# A nanobody at a proline-bearing loop of a DUF2125 protein

A proline in a surface loop was the landmark of this site. Its ring offered a rigid, nonpolar surface between a leucine-rich helix and a set of strands. The target was a DUF2125 domain-containing protein from Rhodovulum sulfidophilum, possibly a single domain of it, and the binder was a 120-residue nanobody.

Target sequence: SLQAAGSFDVDAEGQPSGSLTLRATNWREMIAIARSSGQLPAPLADRLEDALGLLAGLSGRPEMLDVPLRFALGQTWLGPVPLGPAPNFRLR

Starting nanobody: QVQLQESGGGLVQAGGSLRLSCAASGSISRFFFVGWYRQAPGKQRELVAHSIKDLGTGYADSVKGRFTISRDNAKNTVYLQMNSLKPEDTAVYYCNALKVESVSNWDDYWGQGTQVTVSS

Computed backbone of the complex, before any changes:
């Protein structure tokens, strides 16, 4: 499962800042499903599995991760891992 | 406490090359993430290149194929090789490193920046 809590702000240009804490259980299975369904490009899925596997080894619960999804410095981050440019939330 | 110091900036003509260096006061093998950001006047600081320990490198689309990040653990130095420079690459370039304690706890280190100016 995937749970999220937190908040972020959006400035006048639509740029987000802030963080959400993600709790992911069975996160490897979730990535596999997202890859097979086409929701997650294969190169990004590979990078996420490697990075989250490394980070999960730092916790006592490798099947469960509490990791921040952050918008900072124009980037989307999962913990200390950059995922790509932050989305723009400008309406119209 | 780790200190980062950039060097290698300067004035260069379009099409030219520069190599930026980021010297660390401690071992860089402990950094999970190292990266180079740039900030042009009036713009937000942007990540242009990064290296994640043992996992690979990444680049902004605007520099892909022209810039290369590398580490030299023996010299405790991170490099940014910048080729085929364009006036749009003009900015202050900053070295950044993250020493990770956990998925939600890391130390964040920044250098003071080095100016790169690309003339047309």
């Amino acid at each position: 499962s995937l749970q999220a809590a937190g908040s972020f702000d959006v400035d006048a240009e639509g740029q987000p800042s802030g963080s959400l804490t993600l709790r992911a259980t069975n996160w490897r299975e979730m990535i596999a499903i997202a890859r097979s369904s086409g929701q997650l490009p294969a190169p990004l899925a590979d990078r996420l599995e490697d990075a989250l596997g490394l980070l999960a080894g730092l916790s006592g619960r490798p099947e469960m991760l509490d990791v921040p999804l952050r918008f900072a410095l124009g980037q989307t981050w999962l913990g200390p891992v950059p995922l790509g440019p932050a989305p723009n939330f400008r309406l119209r | 406490q780790v200190q980062l110091q950039e060097s290698g900036g300067g004035l260069v003509q379009a099409g030219g090359s520069l190599r930026l260096s980021c010297a660390a006061s401690g071992s860089i093998s402990r950094f999970f993430f190292v990266g180079w950001y740039r900030q042009a006047p009036g713009k937000q600081r942007e990540l242009v290149a990064h290296s994640i320990k043992d996992l690979g490198t990444g680049y902004a689309d605007s520099v892909k194929g022209r810039f290369t990040i590398s580490r030299d653990n023996a010299k405790n130095t991170v490099y940014l090789q910048m080729n085929s420079l364009k006036p749009e690459d003009t900015a202050v370039y900053y070295c950044n490193a993250l020493k990770v304690e956990s998925v939600s706890n890391w130390d964040d280190y920044w250098g003071q920046g080095t100016q790169v100016t690309v003339s047309s």

None of these nanobodies was made or assayed, so every structure and outcome here was computed. Residues are numbered sequentially along each chain, without an antibody numbering scheme.

In the starting model, the binder's F32, L98, V100 and W106 surrounded that proline, target P80. CDR2 reached toward the target's helix and P82, while framework residues Y37, L47 and W110 met the target's L73 and Q75. Each design was compared with the parent sequence, meaning the best one found up to that point.

## Design 1: F32T

Threonine replaced F32 in CDR1, whose ring had lain against target L54, P80 and V81. The design came out far behind in the prediction and was dropped. No reliable binding pose emerged, probably because a short, partly polar side chain could not cover this hydrophobic patch.

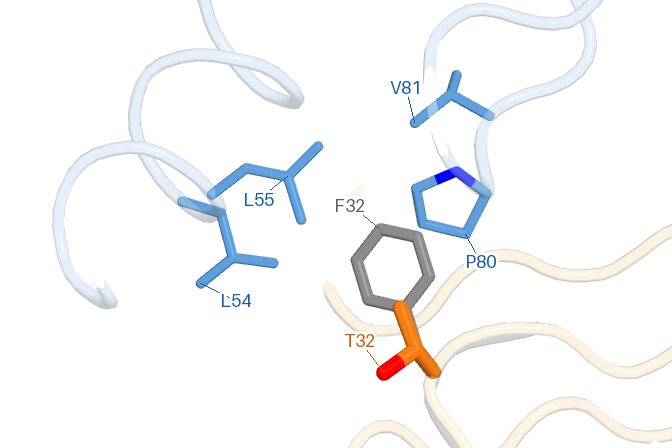
F32T is overlaid on the parent's pose near target L54, L55, P80 and V81, with the old side chain gray, the new one orange and target residues blue. Throughout, dashed lines are the polar contacts of just the one model drawn; the description keeps to bonds found in a majority of the models.

## Design 2: L98F and S104G

Both edits fell in CDR3, where L98 had touched target P80 and S104 had touched target P68. The pair ranked far worse, leaving the parent sequence in place. The model could not settle on a complex. Phenylalanine may have crowded the proline, or glycine may have loosened the loop.

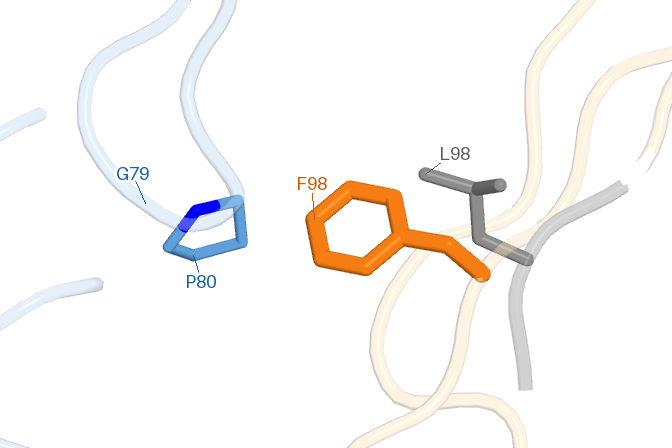
L98F is shown beside target G79 and P80.

## Design 3: W106E

Glutamate replaced W106 in CDR3, which had spanned target P68, R70, G79 and P80. This design was far inferior by the score and was discarded. Its placement on the target was uncertain. Glutamate could in principle have paired with the arginine, but that apparently was no substitute for a broad ring against the prolines.

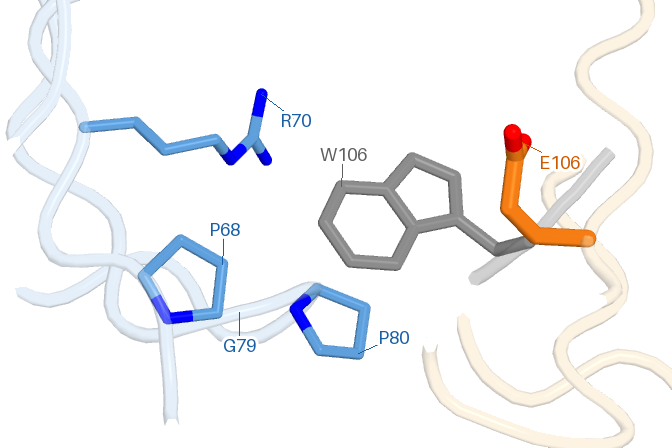
W106E is overlaid on the parent's pose among target P68, R70, G79 and P80.

## Design 4: F32Y, L98G and V100A

These edits altered binder residues that all touched target P80, with F32 also reaching L54 and V81. The result was expected to be a much weaker binder and was not kept. No dependable pose was found. Trimming L98 and V100 plausibly uncovered the proline, although the tyrosine's hydroxyl could also have contributed.

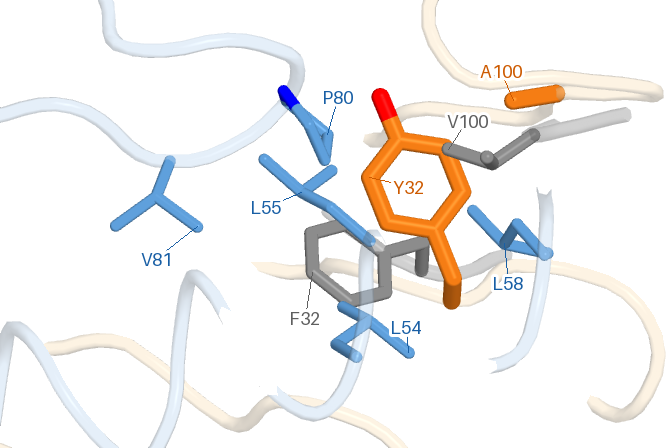
F32Y and V100A are shown with target L54, L55, L58, P80 and V81.

## Design 5: F33H, L55F and S102Y

The binder's F33 had rested on target W77 and P82, its L55 had met target D50 and L54, and its S102 had only grazed target L58. The prediction put the triple edit far behind, so the parent sequence stood. Without a trustworthy pose, the added polarity at position 33 could not be separated from the added bulk at 55 and 102.

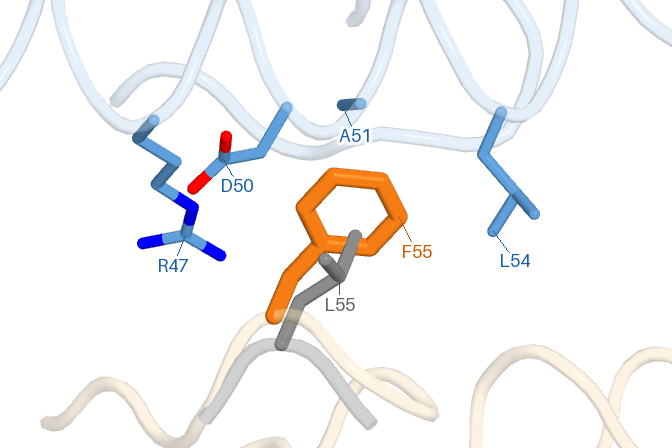
Binder L55F is overlaid on the parent's pose beside target R47, D50, A51 and L54.

## Design 6: I52V

This edit shortened I52 in CDR2, a neighbor of target P82, by one carbon. The design ranked better and became the parent sequence. Valine kept the proline contact, and binder F32 now also reached target L58. The smaller side chain may have let the nanobody settle closer to the helix.

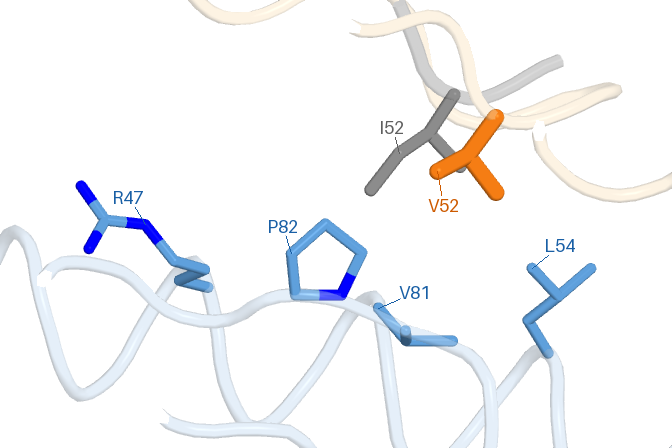
I52V is shown with target R47, L54, V81 and P82.

## Design 7: F33Y

A hydroxyl was added to binder F33, the ring against target W77 and P82. The design came out about level in the prediction and was not adopted. Tyrosine kept both partners, suggesting room for the hydroxyl but little use for it. Elsewhere, binder F32 lost target L58 and binder S104 lost target P68.

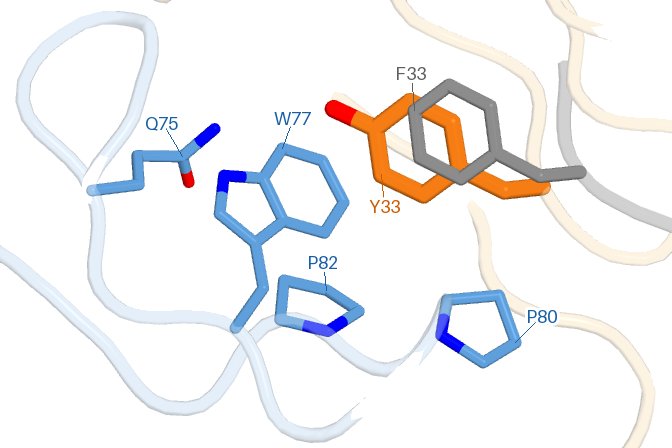
F33Y is shown with target Q75, W77, P80 and P82.

## Design 8: D54G and D108E

The binder's D54 in CDR2 had only brushed target L54, and its D108 in CDR3 had no lasting target contact. Together the edits were superior by the score, and both were carried forward. Glycine still only brushed the leucine and glutamate found no steady partner, so the contacts did not explain the gain. Removing a charge near the helix might have helped, but neither edit was tried alone.

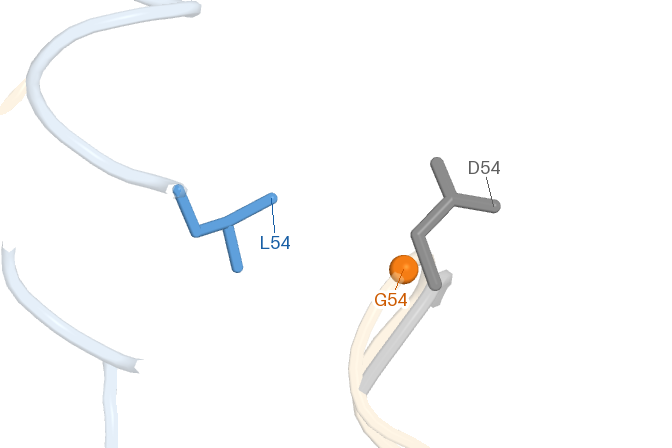
Binder D54G is shown beside target L54.

## Design 9: F32M, L55I and S104N

In the parent sequence, F32 touched target L54, L58, P80 and V81, L55 touched target D50 and L54, and S104 touched target P68. The design was expected to be a stronger binder and took over as the parent sequence.

M32 kept only the helix leucines, I55 retained its predecessor's partners, and N104 traded the proline contact for a hydrogen bond to the backbone of target D66. Binder V103 picked up target V67, while binder V52 left target P82. The new hydrogen bond or methionine's flexible fit may have helped, but the credit belonged to the set.

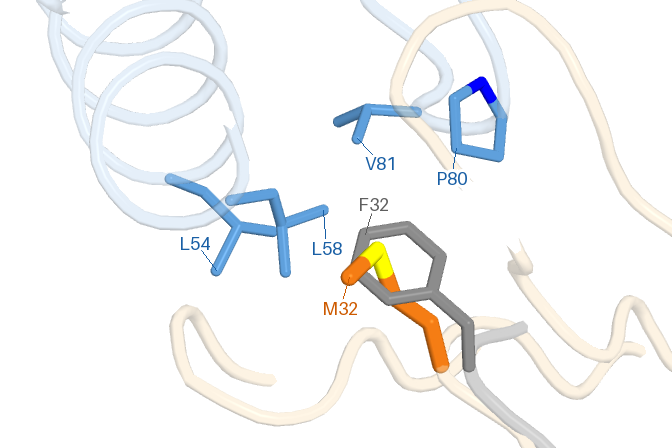
F32M is shown with target L54, L58, P80 and V81.

## Design 10: F33G and W106R

Two aromatic binder residues were replaced: F33, against target W77 and P82, and W106, across target P68, R70, G79 and P80. The design ranked far worse and was set aside. It yielded no credible pose. Glycine presumably left a gap, while arginine would have brought a positive charge close to target R70.

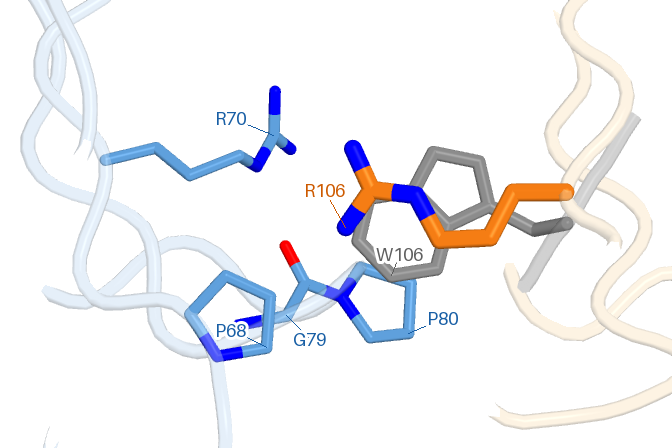
W106R is overlaid on the parent's pose among target P68, R70, G79 and P80.

## Design 11: V103P

Proline replaced V103 in CDR3, which had contacted target L55 and V67. By the score the two designs were about equal, and valine stayed. Proline kept those partners and added target L58 and S59. A compact nonpolar residue of either shape seemed to suit the spot, and the extra contacts brought no clear advantage.

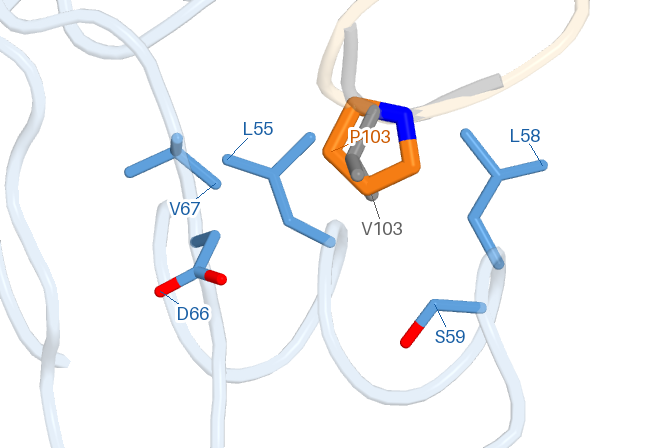
V103P is shown with target L55, L58, S59, D66 and V67.

## Design 12: V52M and W106F

Binder V52, now against target V81, was lengthened, and W106, over target P68, R70, G79 and P80, was given a smaller ring. This pair fell far behind in the prediction and was dropped. The binding pose was unresolved. Methionine may have crowded a place where shortening had helped, and phenylalanine may have covered too little surface.

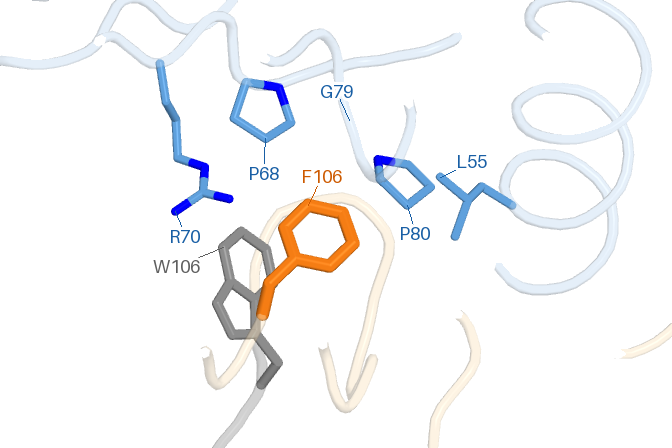
W106F is shown with target L55, P68, R70, G79 and P80.

## Design 13: I55K

Lysine replaced the binder's I55, which had lain against D50 and L54 on the target's helix. A much weaker binder was predicted, and isoleucine was retained. Lysine stayed beside the aspartate but lost the leucine. New contacts from binder M32, V52 and V103 to target P80, P82 and S59, respectively, did not compensate. Covering the leucine apparently mattered more than offering the aspartate an opposite charge.

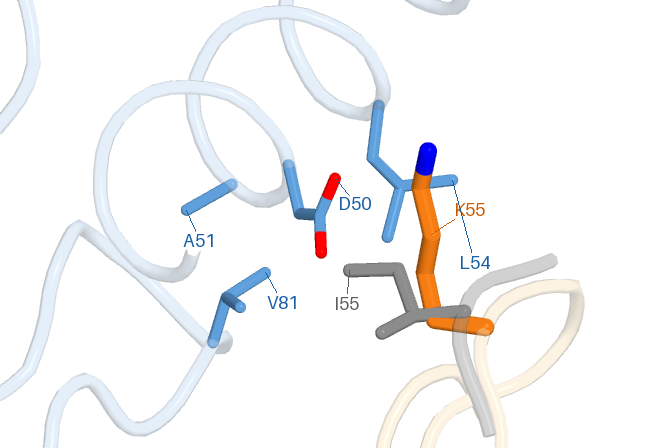
I55K is shown with target D50, A51, L54 and V81.

## Design 14: M32F, I55L and W106F

Two edits restored starting residues at binder M32, which touched target L54 and L58, and I55, which touched target D50 and L54. The third shrank W106, over target P68, R70, G79 and P80. The combination was far inferior by the score and was not kept.

Binder F32 returned to target L54, P80 and V81, binder L55 held the same helix contacts, and binder V52 regained target P82. F106 no longer reached target P68. Both the smaller ring and the reversal of part of design 9 could have been costly.

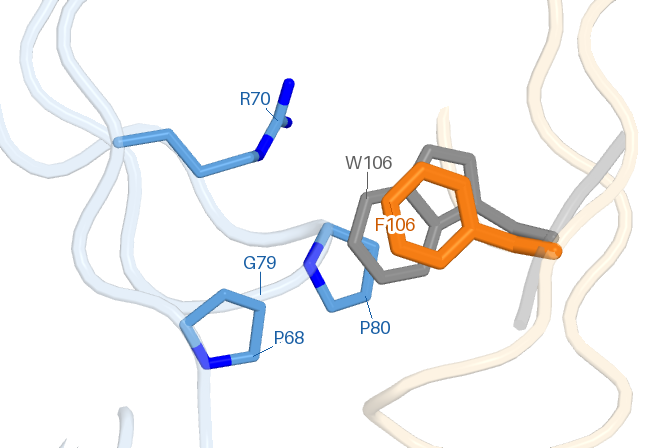
W106F is shown with target P68, R70, G79 and P80.

## Design 15: V100W and W106T

These edits moved the tryptophan within CDR3. V100 had touched target P80, and W106 had covered target P68, R70, G79 and P80. The design ranked far worse, and the parent sequence remained.

W100 took over all the old tryptophan's partners, while T106 made no steady contact. Binder M32 gained target P80, I55 gained target V81, and H50 formed a hydrogen bond to target R47. However, binder V103 lost target L55 and V67, and N104 lost its backbone hydrogen bond. Reaching the same patch from another position seemed to displace the rest of the loop.

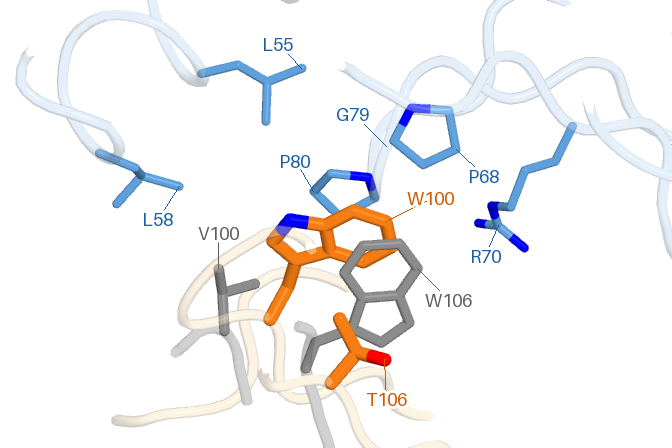
V100W and W106T are shown with target L55, L58, P68, R70, G79 and P80.

## Design 16: L98I and W106F

Binder L98, against target P80, was exchanged for its isomer, and W106, across target P68, R70, G79 and P80, became phenylalanine. The design came out behind in the prediction and was not adopted.

I98 kept the proline contact, but F106 missed target R70. Binder M32 and F33 gained target P80 and I55 gained target V81, while V103 lost target V67. As in design 14, phenylalanine seemed too small to span the whole patch, although W106F was never tried alone.

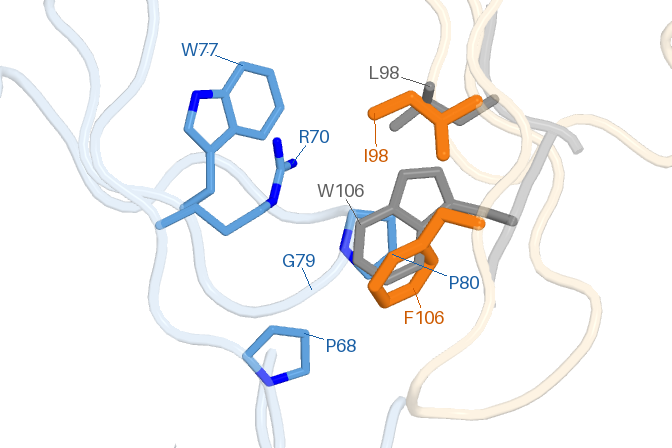
W106F and L98I are shown with target P68, R70, W77, G79 and P80.

## Design 17: N104W

Tryptophan replaced binder N104, which had hydrogen-bonded to the backbone of target D66. The design ranked about the same, so asparagine stayed. W104 kept a hydrogen bond to that backbone and also lay against target T21, D66, V67 and P68. The position evidently had room for bulk, but the added surface gave no predicted benefit.

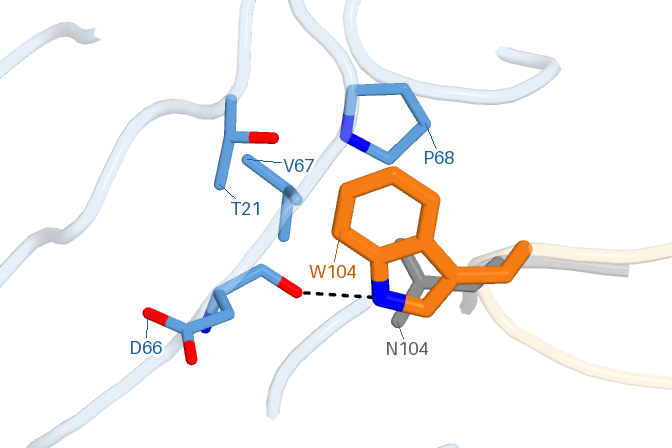
N104W is shown with target T21, D66, V67 and P68.

## Design 18: H50L

Leucine replaced H50 in CDR2, which had rested against target P82. The design was expected to be a far weaker binder and was discarded. No convincing pose was obtained. The proline contact alone did not explain so large a loss, though histidine's flat shape or polarity may have supported the neighboring loops.

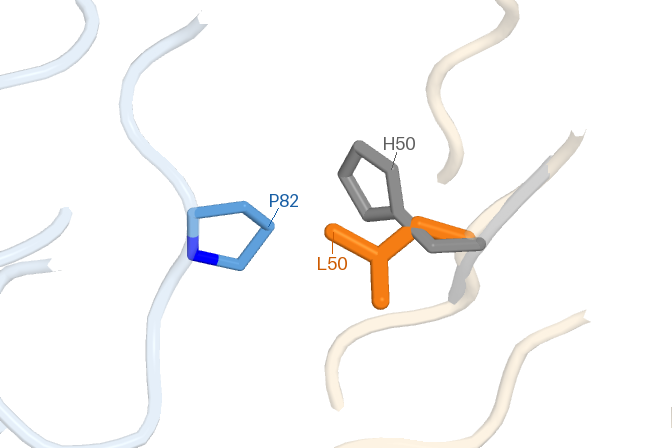
H50L is overlaid on the parent's pose beside target P82.

## The resulting nanobody

Design 9 was the best overall, carrying F32M, I52V, D54G, L55I, S104N and D108E. It ranked far better than the starting nanobody, and its interface was predicted with confidence.

Final sequence: QVQLQESGGGLVQAGGSLRLSCAASGSISRFMFVGWYRQAPGKQRELVAHSVKGIGTGYADSVKGRFTISRDNAKNTVYLQMNSLKPEDTAVYYCNALKVESVNNWDEYWGQGTQVTVSS

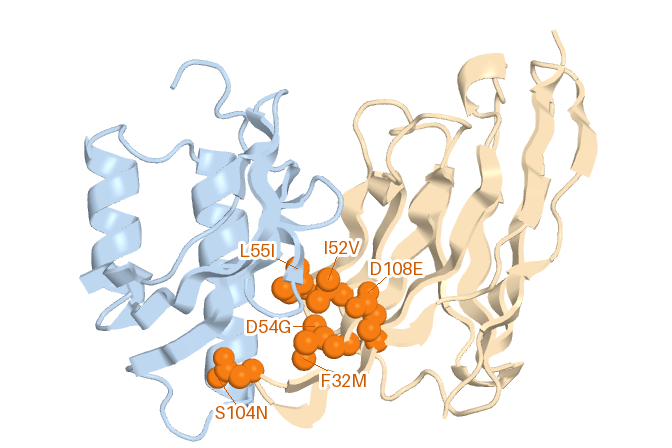
The whole final complex shows the target in pale blue, the binder in pale orange and the side chains that differ from the start as orange spheres.

## What this target wanted from a binder

The predictions favored broad nonpolar cover of the target's prolines. Tryptophan at binder position 106 spanned target P68, R70, G79 and P80, flanked by aliphatic L98 and V100, and every design that replaced it ranked worse. Position 33 accepted phenylalanine or tyrosine against target W77 and P82. Histidine was preferred to leucine at position 50, and valine to isoleucine at 52. Framework Y37, L47 and W110 stayed against target L73 and Q75 but were never varied.

Along the target's helix, the predictions favored a sizeable hydrophobic residue at binder position 32 and a branched aliphatic one at 55. Position 103 took valine or proline, and at 104 either asparagine or tryptophan could hydrogen-bond to the backbone of target D66.

The edits to avoid, by these predictions, were a short polar residue at 32, leucine at 50, and charges at 55 or 106, even with an oppositely charged target residue nearby. Extra contacts did not by themselves improve a design, and the best-ranked sequence kept the packing around target P80 and the helix leucines covered together.